# Fitting a helical minibinder to a DUF4440 domain

The chemical problem at this site is to cover oily side chains without stranding the polar groups among them. The target, a DUF4440 domain-containing protein from Ancylostoma ceylanicum, offers leucine-rich helices and loops alongside strands that mix hydrophobic residues with tyrosine and histidine. The binder has 82 residues and three helices.

Target sequence: MPCKSPVQKLLFALPDYPVLLETNARPPPLHKILLISSDDVFIDAKNILKPLVDQYIKAIEDQQWDKTVAFFDDDGVLVQAGKKGVYGKEAIKQELQEFDKMAGKRKTKILSDTYQMTQDYVIITTDYESTTEKMGVLKGKATQIWKKSNNKYLIYHEMFSIA

Starting binder: MNKNLSPKEQEEEEDEFLRQIEHESKYIKAKHLIDKLRKLLGGEGDKIIKFLEEQIEEYGKTIEGLEPLIKLVEKMIEIVEQ

In silico complex, binder last:
């Protein structure tokens, strides 16, 4: 058998997949979606997403990290603005657990939230305040992109900052 | 969002924001996948990893450039993990 090491396995097998090396696949286009700013549309988006956001926050407060990362899409990304971003549920779980280790158990209050619904995404912007065991009161801002897939909403991208 | 914008201008700003988010998400994914492949290949794979990092630098400024690179690295990982 020609493949003995990971590198040898790769070099031997790649000629079997030439179409992948020549593909010019375009990423899925983001749909051009009209911003709907009527109060009726905001109420509908909030009615759908607010319970999910509340459950996500509750999972964090309860330190249930498997439940917390289940809110993320498989391709999900968590970004601390100006610092770093991580991809995928395992890395997101580790990042969330590191924040939890530093802050301890916390209770989070949403101070304000806005919802912008598109055909396949909902953009949620929040100002929040977390009362923590180890770091006092932290004020943060988050922007979350929730993606609708298979008739459910999952977090595709969350960017946050702490004041 | 600038509230002085027309509805069409607000839509264009939102579309650009979502494209920037998609690009950032795909870029972070690409870096993650290359790091995963680096760990799987070990030091013998350094030239392969350097090539992929150079491809990200050259073609990764757009979503259209990132997507083929992501698919290539995903396939490489699949082959190595078989």
């Amino acid at each position: 058998m020609p493949c003995k090491s990971p590198v040898q396995k790769l070099l031997f097998a790649l000629p079997d997949y030439p179409v992948l090396l020549e593909t010019n696949a375009r990423p899925p286009p983001l749909h051009k979606i009209l911003l709907i700013s009527s109060d009726d549309v905001f109420i509908d988006a909030k009615n759908i997403l607010k319970p999910l956001v509340d459950q996500y926050i509750k999972a964090i407060e309860d330190q249930q990290w498997d439940k917390t990362v289940a809110f993320f899409d498989d391709d999900g990304v968590l970004v601390q603005a100006g610092k770093k971003g991580v991809y995928g549920k395992e890395a997101i779980k580790q990042e969330l657990q590191e924040f939890d280790k530093m802050a301890g158990k916390r209770k989070t209050k949403i101070l304000s939230d806005t919802y912008q619904m598109t055909q396949d995404y909902v953009i949620i912007t929040t100002d929040y305040e977390s009362t923590t065991e180890k770091m006092g009161v932290l004020k943060g801002k988050a922007t979350q992109i929730w993606k609708k897939s298979n008739n459910k909403y999952l977090i595709y991208h969350e960017m946050f900052s702490i004041a | 969002m600038n509230k002085n914008l027309s509805p069409k201008e607000q839509e264009e700003e939102e579309d650009e924001f979502l494209r920037q988010i998609e690009h950032e998400s795909k870029y972070i994914k690409a870096k993650h996948l290359i790091d995963k492949l680096r760990k799987l290949l070990g030091g013998e794979g350094d030239k392969i990893i350097k090539f992929l990092e150079e491809q990200i630098e050259e073609y990764g400024k757009t979503i259209e450039g990132l997507e083929p690179l992501i698919k290539l690295v995903e396939k490489m990982i699949e082959i190595v993990e078989q």

Every structure and binding outcome here comes from computation, not from experiment. Each design adds two binder mutations to the current lead, initially the starting binder, so their effects are hard to separate.

## The strand face and its borders

Binder K29 forms a salt bridge with target D75 and, like binder H32, rests against target Y87. What follows from K to D at position 29 and H to W at position 32?

Prediction: The design ranks far worse, with no reliable pose. Aspartate would face a like charge, and tryptophan may crowd Y87.

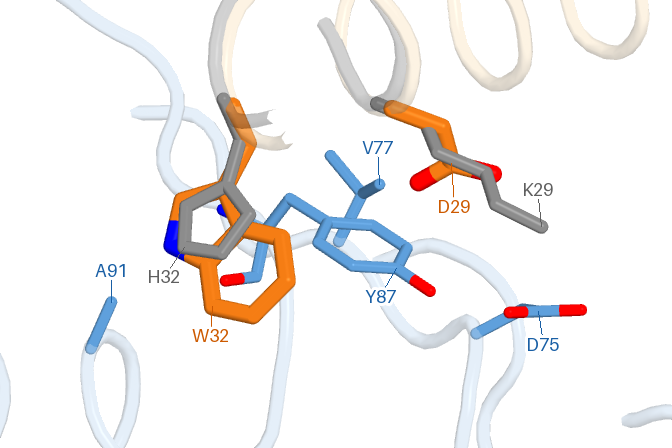
K to D at position 29 and H to W at position 32, overlaid on the earlier pose near target D75 and Y87, with old side chains gray, new ones orange and target residues blue. Each close-up shows one of several predicted models, with close polar atoms joined by dashes; the discussion ignores those that don't recur across predictions.

Binder E24 hydrogen-bonds to target H157, and binder E64 touches target P27. How do E to F at position 24 and E to V at position 64 fare?

Prediction: They are expected to reduce affinity. Binder V64 keeps P27, while F24 leaves H157 for target V79 and M159. The new packing may not repay the lost histidine contact.

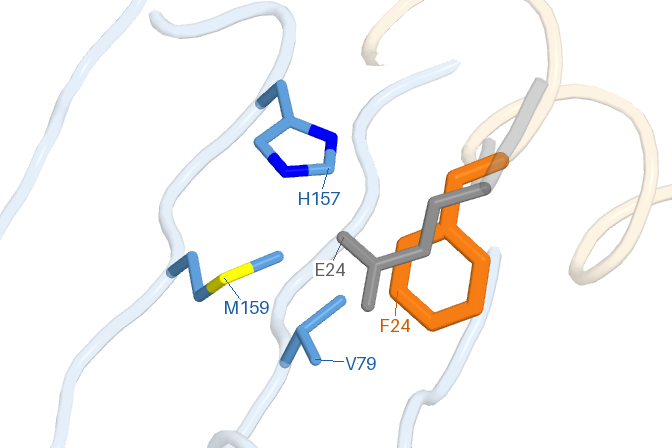
E to F at position 24, with target V79, H157 and M159.

Binder L18 lies against target I123 and I145, and binder E22 hydrogen-bonds to target Y156. What about L to R at position 18 with E to S at position 22?

Prediction: The pair is predicted to impair binding severely, and no dependable pose emerges. Arginine brings charge to an oily patch, and serine is probably too short to reach Y156.

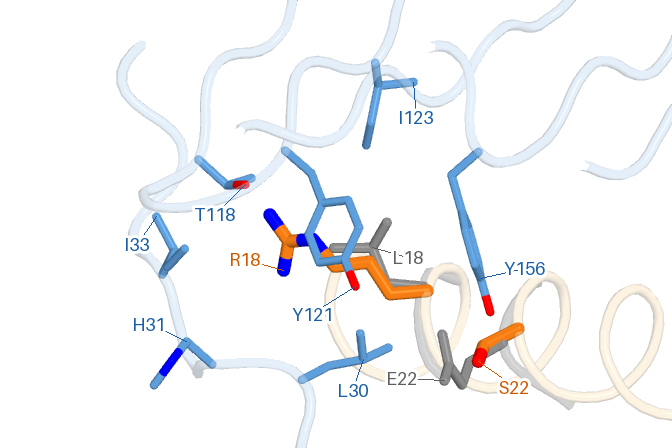
L to R at position 18 and E to S at position 22, overlaid on the earlier pose near target I123 and Y156.

Suppose tyrosines replace binder L18, on the target's isoleucines, and E24, on target H157. What comes of L to Y at position 18 and E to Y at position 24?

Prediction: This design ranks worse. Binder Y18 hydrogen-bonds to target Y121 and keeps I145 but loses I123; binder Y24 trades H157 for target V79. Either departure could be costly.

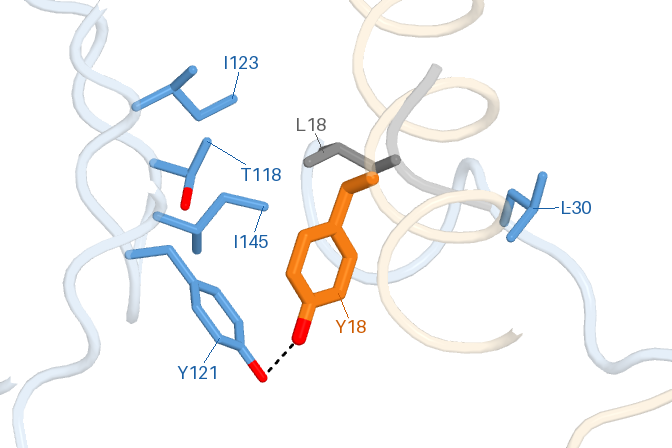
L to Y at position 18, with target Y121, I123 and I145.

## The leucine patches and the binder's tail

Binder L41 nestles against target P6, V7 and L10, while binder E67 has no lasting contact. What do L to F at position 41 and E to Q at position 67 do?

Prediction: Affinity is expected to fall. Binder F41 keeps the same partners and Q67 stays free, but binder M76 loses target L14. The ring may disturb nearby packing, though the contacts give no clear cause.

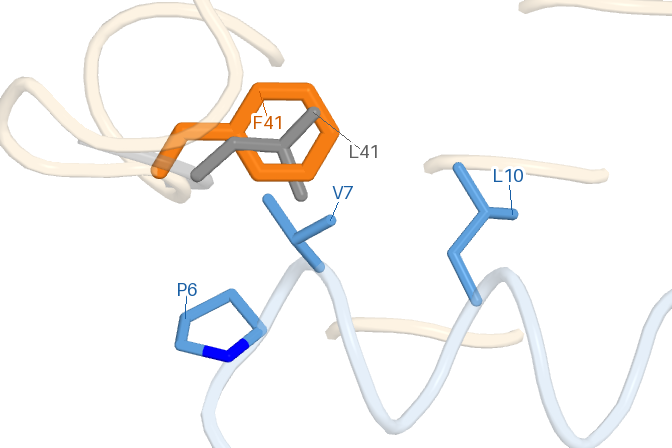
L to F at position 41, with target P6, V7 and L10.

Binder I63 has no steady partner, and the backbone of binder Q82 hydrogen-bonds to target K9. Do I to V at position 63 and Q to R at position 82 matter?

Prediction: The ranking is about the same, and the current lead stays. Binder V63 remains free, and R82 keeps the bond, which needs no particular side chain.

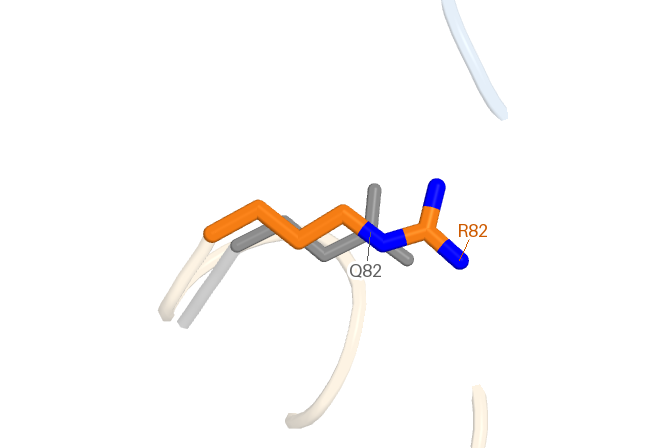
Q to R at position 82, with no target residue near enough to draw.

Binder L18 covers target I123 and I145, whereas E67 has no steady contact. How does L to V at position 18 fare with E to G at position 67?

Prediction: These mutations are predicted to impair binding. Binder V18 shifts from the isoleucines to target L30 and Y121. G67 makes no steady contact, but glycine could loosen helix 3.

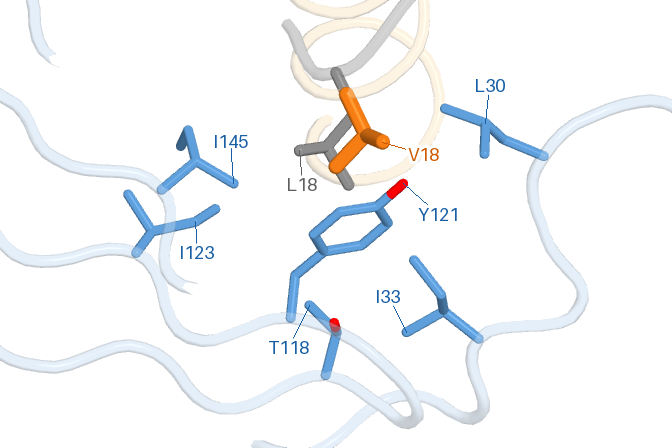
L to V at position 18, with target L30, Y121, I123 and I145.

Neither binder E11 nor binder Y59 touches the target consistently. What happens with E to F at position 11 and Y to R at position 59?

Prediction: The design ranks better and becomes the current lead. Binder F11 meets target L35, while R59 lies against target L21 and hydrogen-bonds to its backbone. Binder I48 and F51 also take over target Y17 from helix 3. Covering a leucine and satisfying a backbone group could both help.

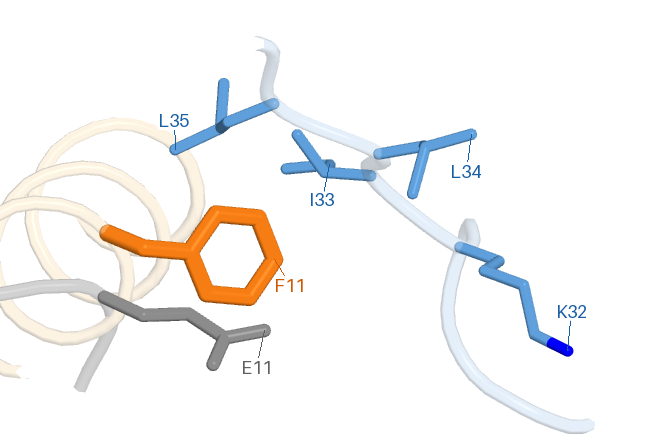
E to F at position 11, with target I33, L34 and L35.

## Around target H157, L35 and L21

Binder I21 sits against target I145 and H157, and binder R59 holds target L21. What results from I to N at position 21 and R back to Y at position 59?

Prediction: A large drop in affinity is expected. Binder N21 keeps both neighbors and hydrogen-bonds to H157, but binder S25 loses its own bond there, and Y59 releases L21. A polar group beside I145 and the lost arginine contact are both plausible costs.

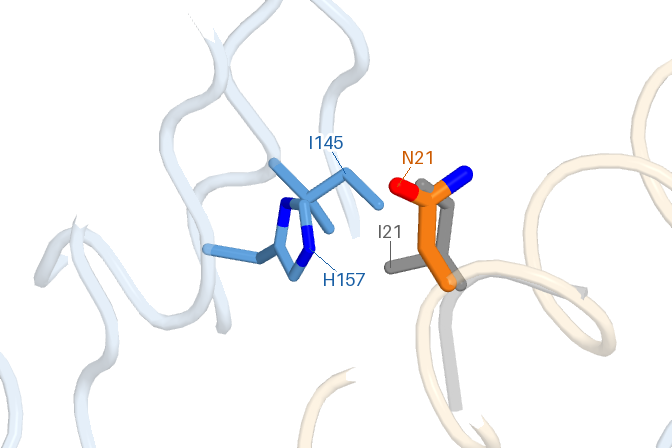
I to N at position 21, with target I145 and H157.

Binder F11 covers target L35, and binder G45, in a loop, grazes target V7. What about F to R at position 11 and G to I at position 45?

Prediction: The design ranks worse. Binder R11 still reaches L35, I45 finds no steady partner, and binder E44 loses target S5 and V7. Arginine may cover leucine less well, or the loop may need glycine's flexibility.

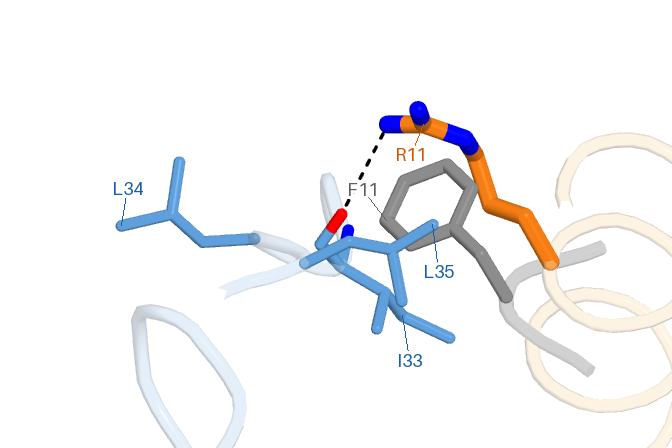
F to R at position 11, with target I33, L34 and L35.

Binder S25 touches target Y156 and hydrogen-bonds to H157, while binder P68 brushes target L21. How do S to N at position 25 and P to K at position 68 fare?

Prediction: They are predicted to improve binding, and both join the current lead. Binder N25 keeps serine's contacts, reaches target V77 and hydrogen-bonds to the backbone of Y156; K68 only skims the target. The longer amide may suit this strand, and removing proline may steady helix 3. The gain comes although binder E24 loses its bond to H157 and binder L18 leaves I123 and I145.

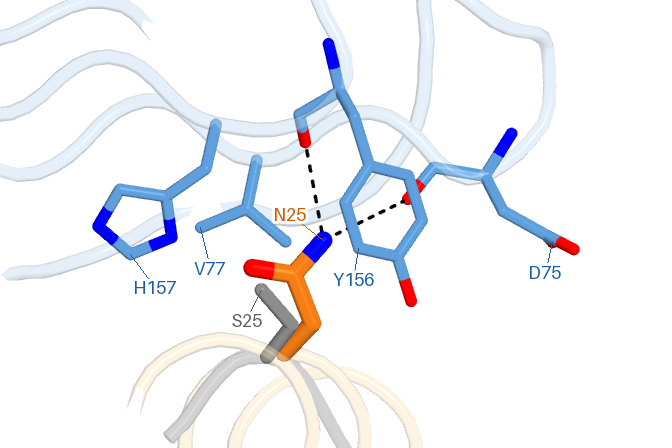
S to N at position 25, with target V77, Y156 and H157.

## Helix 3 and the flanks of helix 1

Binder F17 covers target I123 and I145, and binder V80 touches target P6 and L10. What do F to H at position 17 and V to I at position 80 bring?

Prediction: Affinity is expected to decline. Binder H17 has no steady contact, while I80 keeps P6, loses L10 and gains a backbone bond to target K9. Uncovering the isoleucines seems the likelier cost.

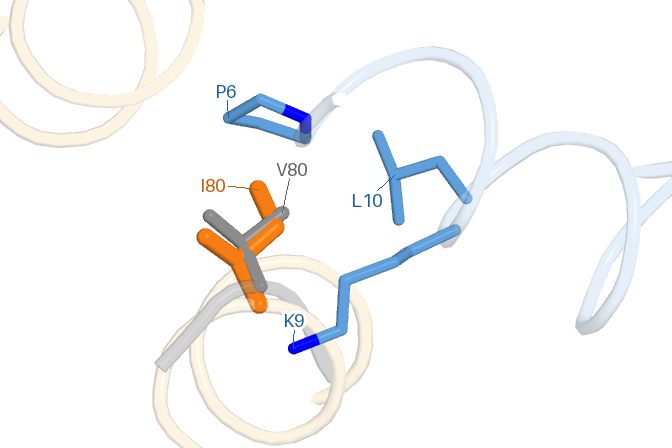
V to I at position 80, with target P6, K9 and L10.

Binder K8 has no regular partner, and V80 rests on target P6 and L10. What of K to S at position 8 with V to A at position 80?

Prediction: Binding is predicted to be essentially unchanged, so neither mutation is kept. Binder S8 stays free and A80 only grazes target P6 and K9, suggesting that valine's packing is dispensable.

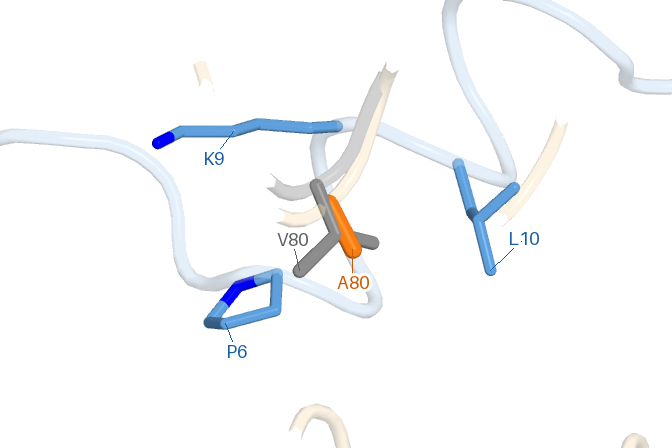
V to A at position 80, with target P6, K9 and L10.

Binder R19 lacks a steady contact, and Q82 bonds through its backbone to target K9. How do R to E at position 19 and Q to S at position 82 compare with the current lead?

Prediction: They rank about level and are set aside. The reversed charge has no steady partner, and binder S82 preserves the backbone bond.

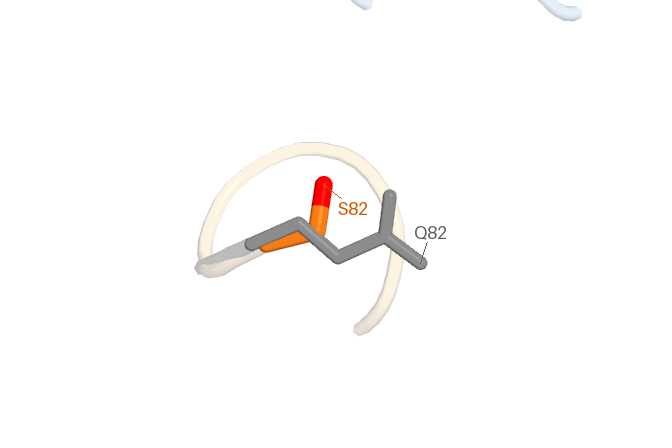
Q to S at position 82, with no target residue close enough to show.

Binder E64 now touches target P28, and V80 meets target P6 and L10. What follows from E to Y at position 64 and V to M at position 80?

Prediction: Expected affinity hardly moves, and the current lead stands. Binder Y64 spans target P27 and P28, and M80 keeps valine's partners. Extra bulk at these edges apparently adds little.

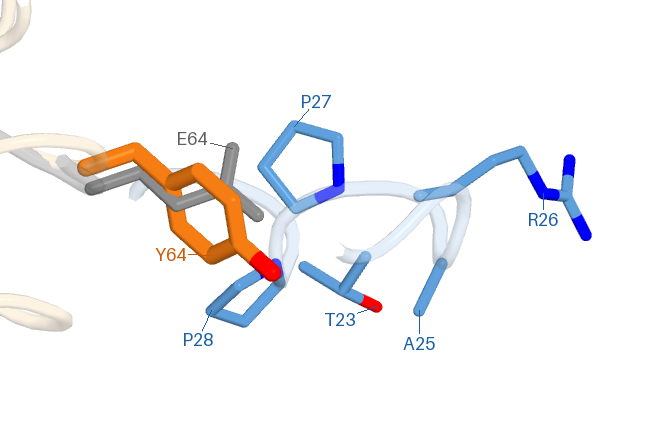
E to Y at position 64, with target P27 and P28.

Binder I28 lies across target V77, G85, V86 and Y87, while binder L37 brushes target L10. What about I to L at position 28 and L to I at position 37?

Prediction: The ranking is much the same, and neither is adopted. Binder L28 retains only V77 and G85, and I37 loses its faint contact. Similar hydrophobic bulk may suffice.

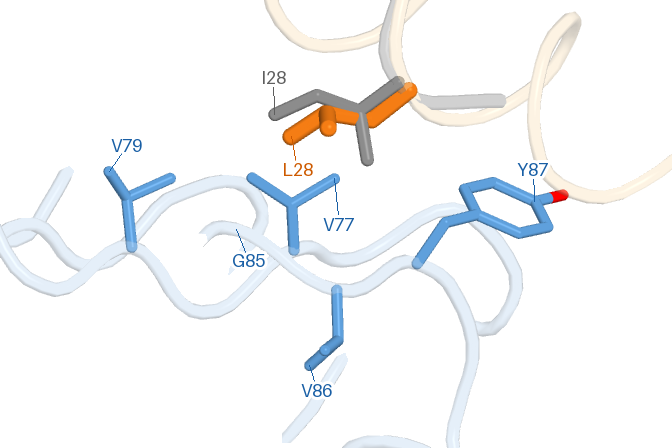
I to L at position 28, with target V77, G85, V86 and Y87.

Binder R19 has no steady partner, and K68 skims target L21, T23, N24 and A25. How do R to Y at position 19 and K to F at position 68 fare?

Prediction: Little change in binding is predicted, so the current lead remains. Binder Y19 grazes target L30, and F68 settles against target L20, L21 and N24. Contacts lost by binder F17, L18 and I21 may offset that gain.

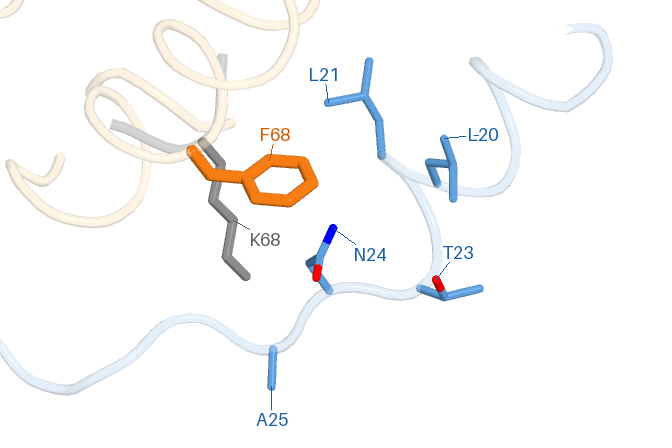
K to F at position 68, with target L20, L21 and N24.

## The whole interface

The best design carries E to F at position 11, S to N at position 25, Y to R at position 59 and P to K at position 68. It ranks far better than the start, with a confidently modelled interface.

Final binder: MNKNLSPKEQFEEEDEFLRQIEHENKYIKAKHLIDKLRKLLGGEGDKIIKFLEEQIEERGKTIEGLEKLIKLVEKMIEIVEQ

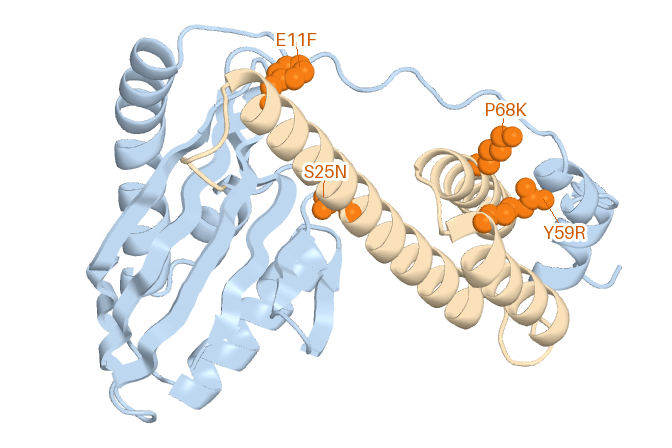
The final complex, with the target pale blue, the binder pale orange and mutated side chains as orange spheres.

Although no mutation was tested alone, the predictions favor hydrophobic binder residues along helix 1: F11 on target I33 and L35, F17 and I21 around target I145, leucine at position 18, and I or L at position 28. Among these they favor well-placed polar partners: binder E22 and N25 for target Y156, N25 and E24 beside target H157, and K29 for target D75.

On the target's helices, the favored arrangement has binder L41, M76 and I79 covering target L10, binder I48 and F51 on target Y17, and binder R59 bonding to the backbone of target L21. Binder positions 19, 80 and 82 appear permissive.

The predictions discourage an acid facing target D75, polar replacements at binder positions 11, 17, 18 and 21, aromatic rings at 24 and 41, and replacing the loop glycine at 45 with isoleucine.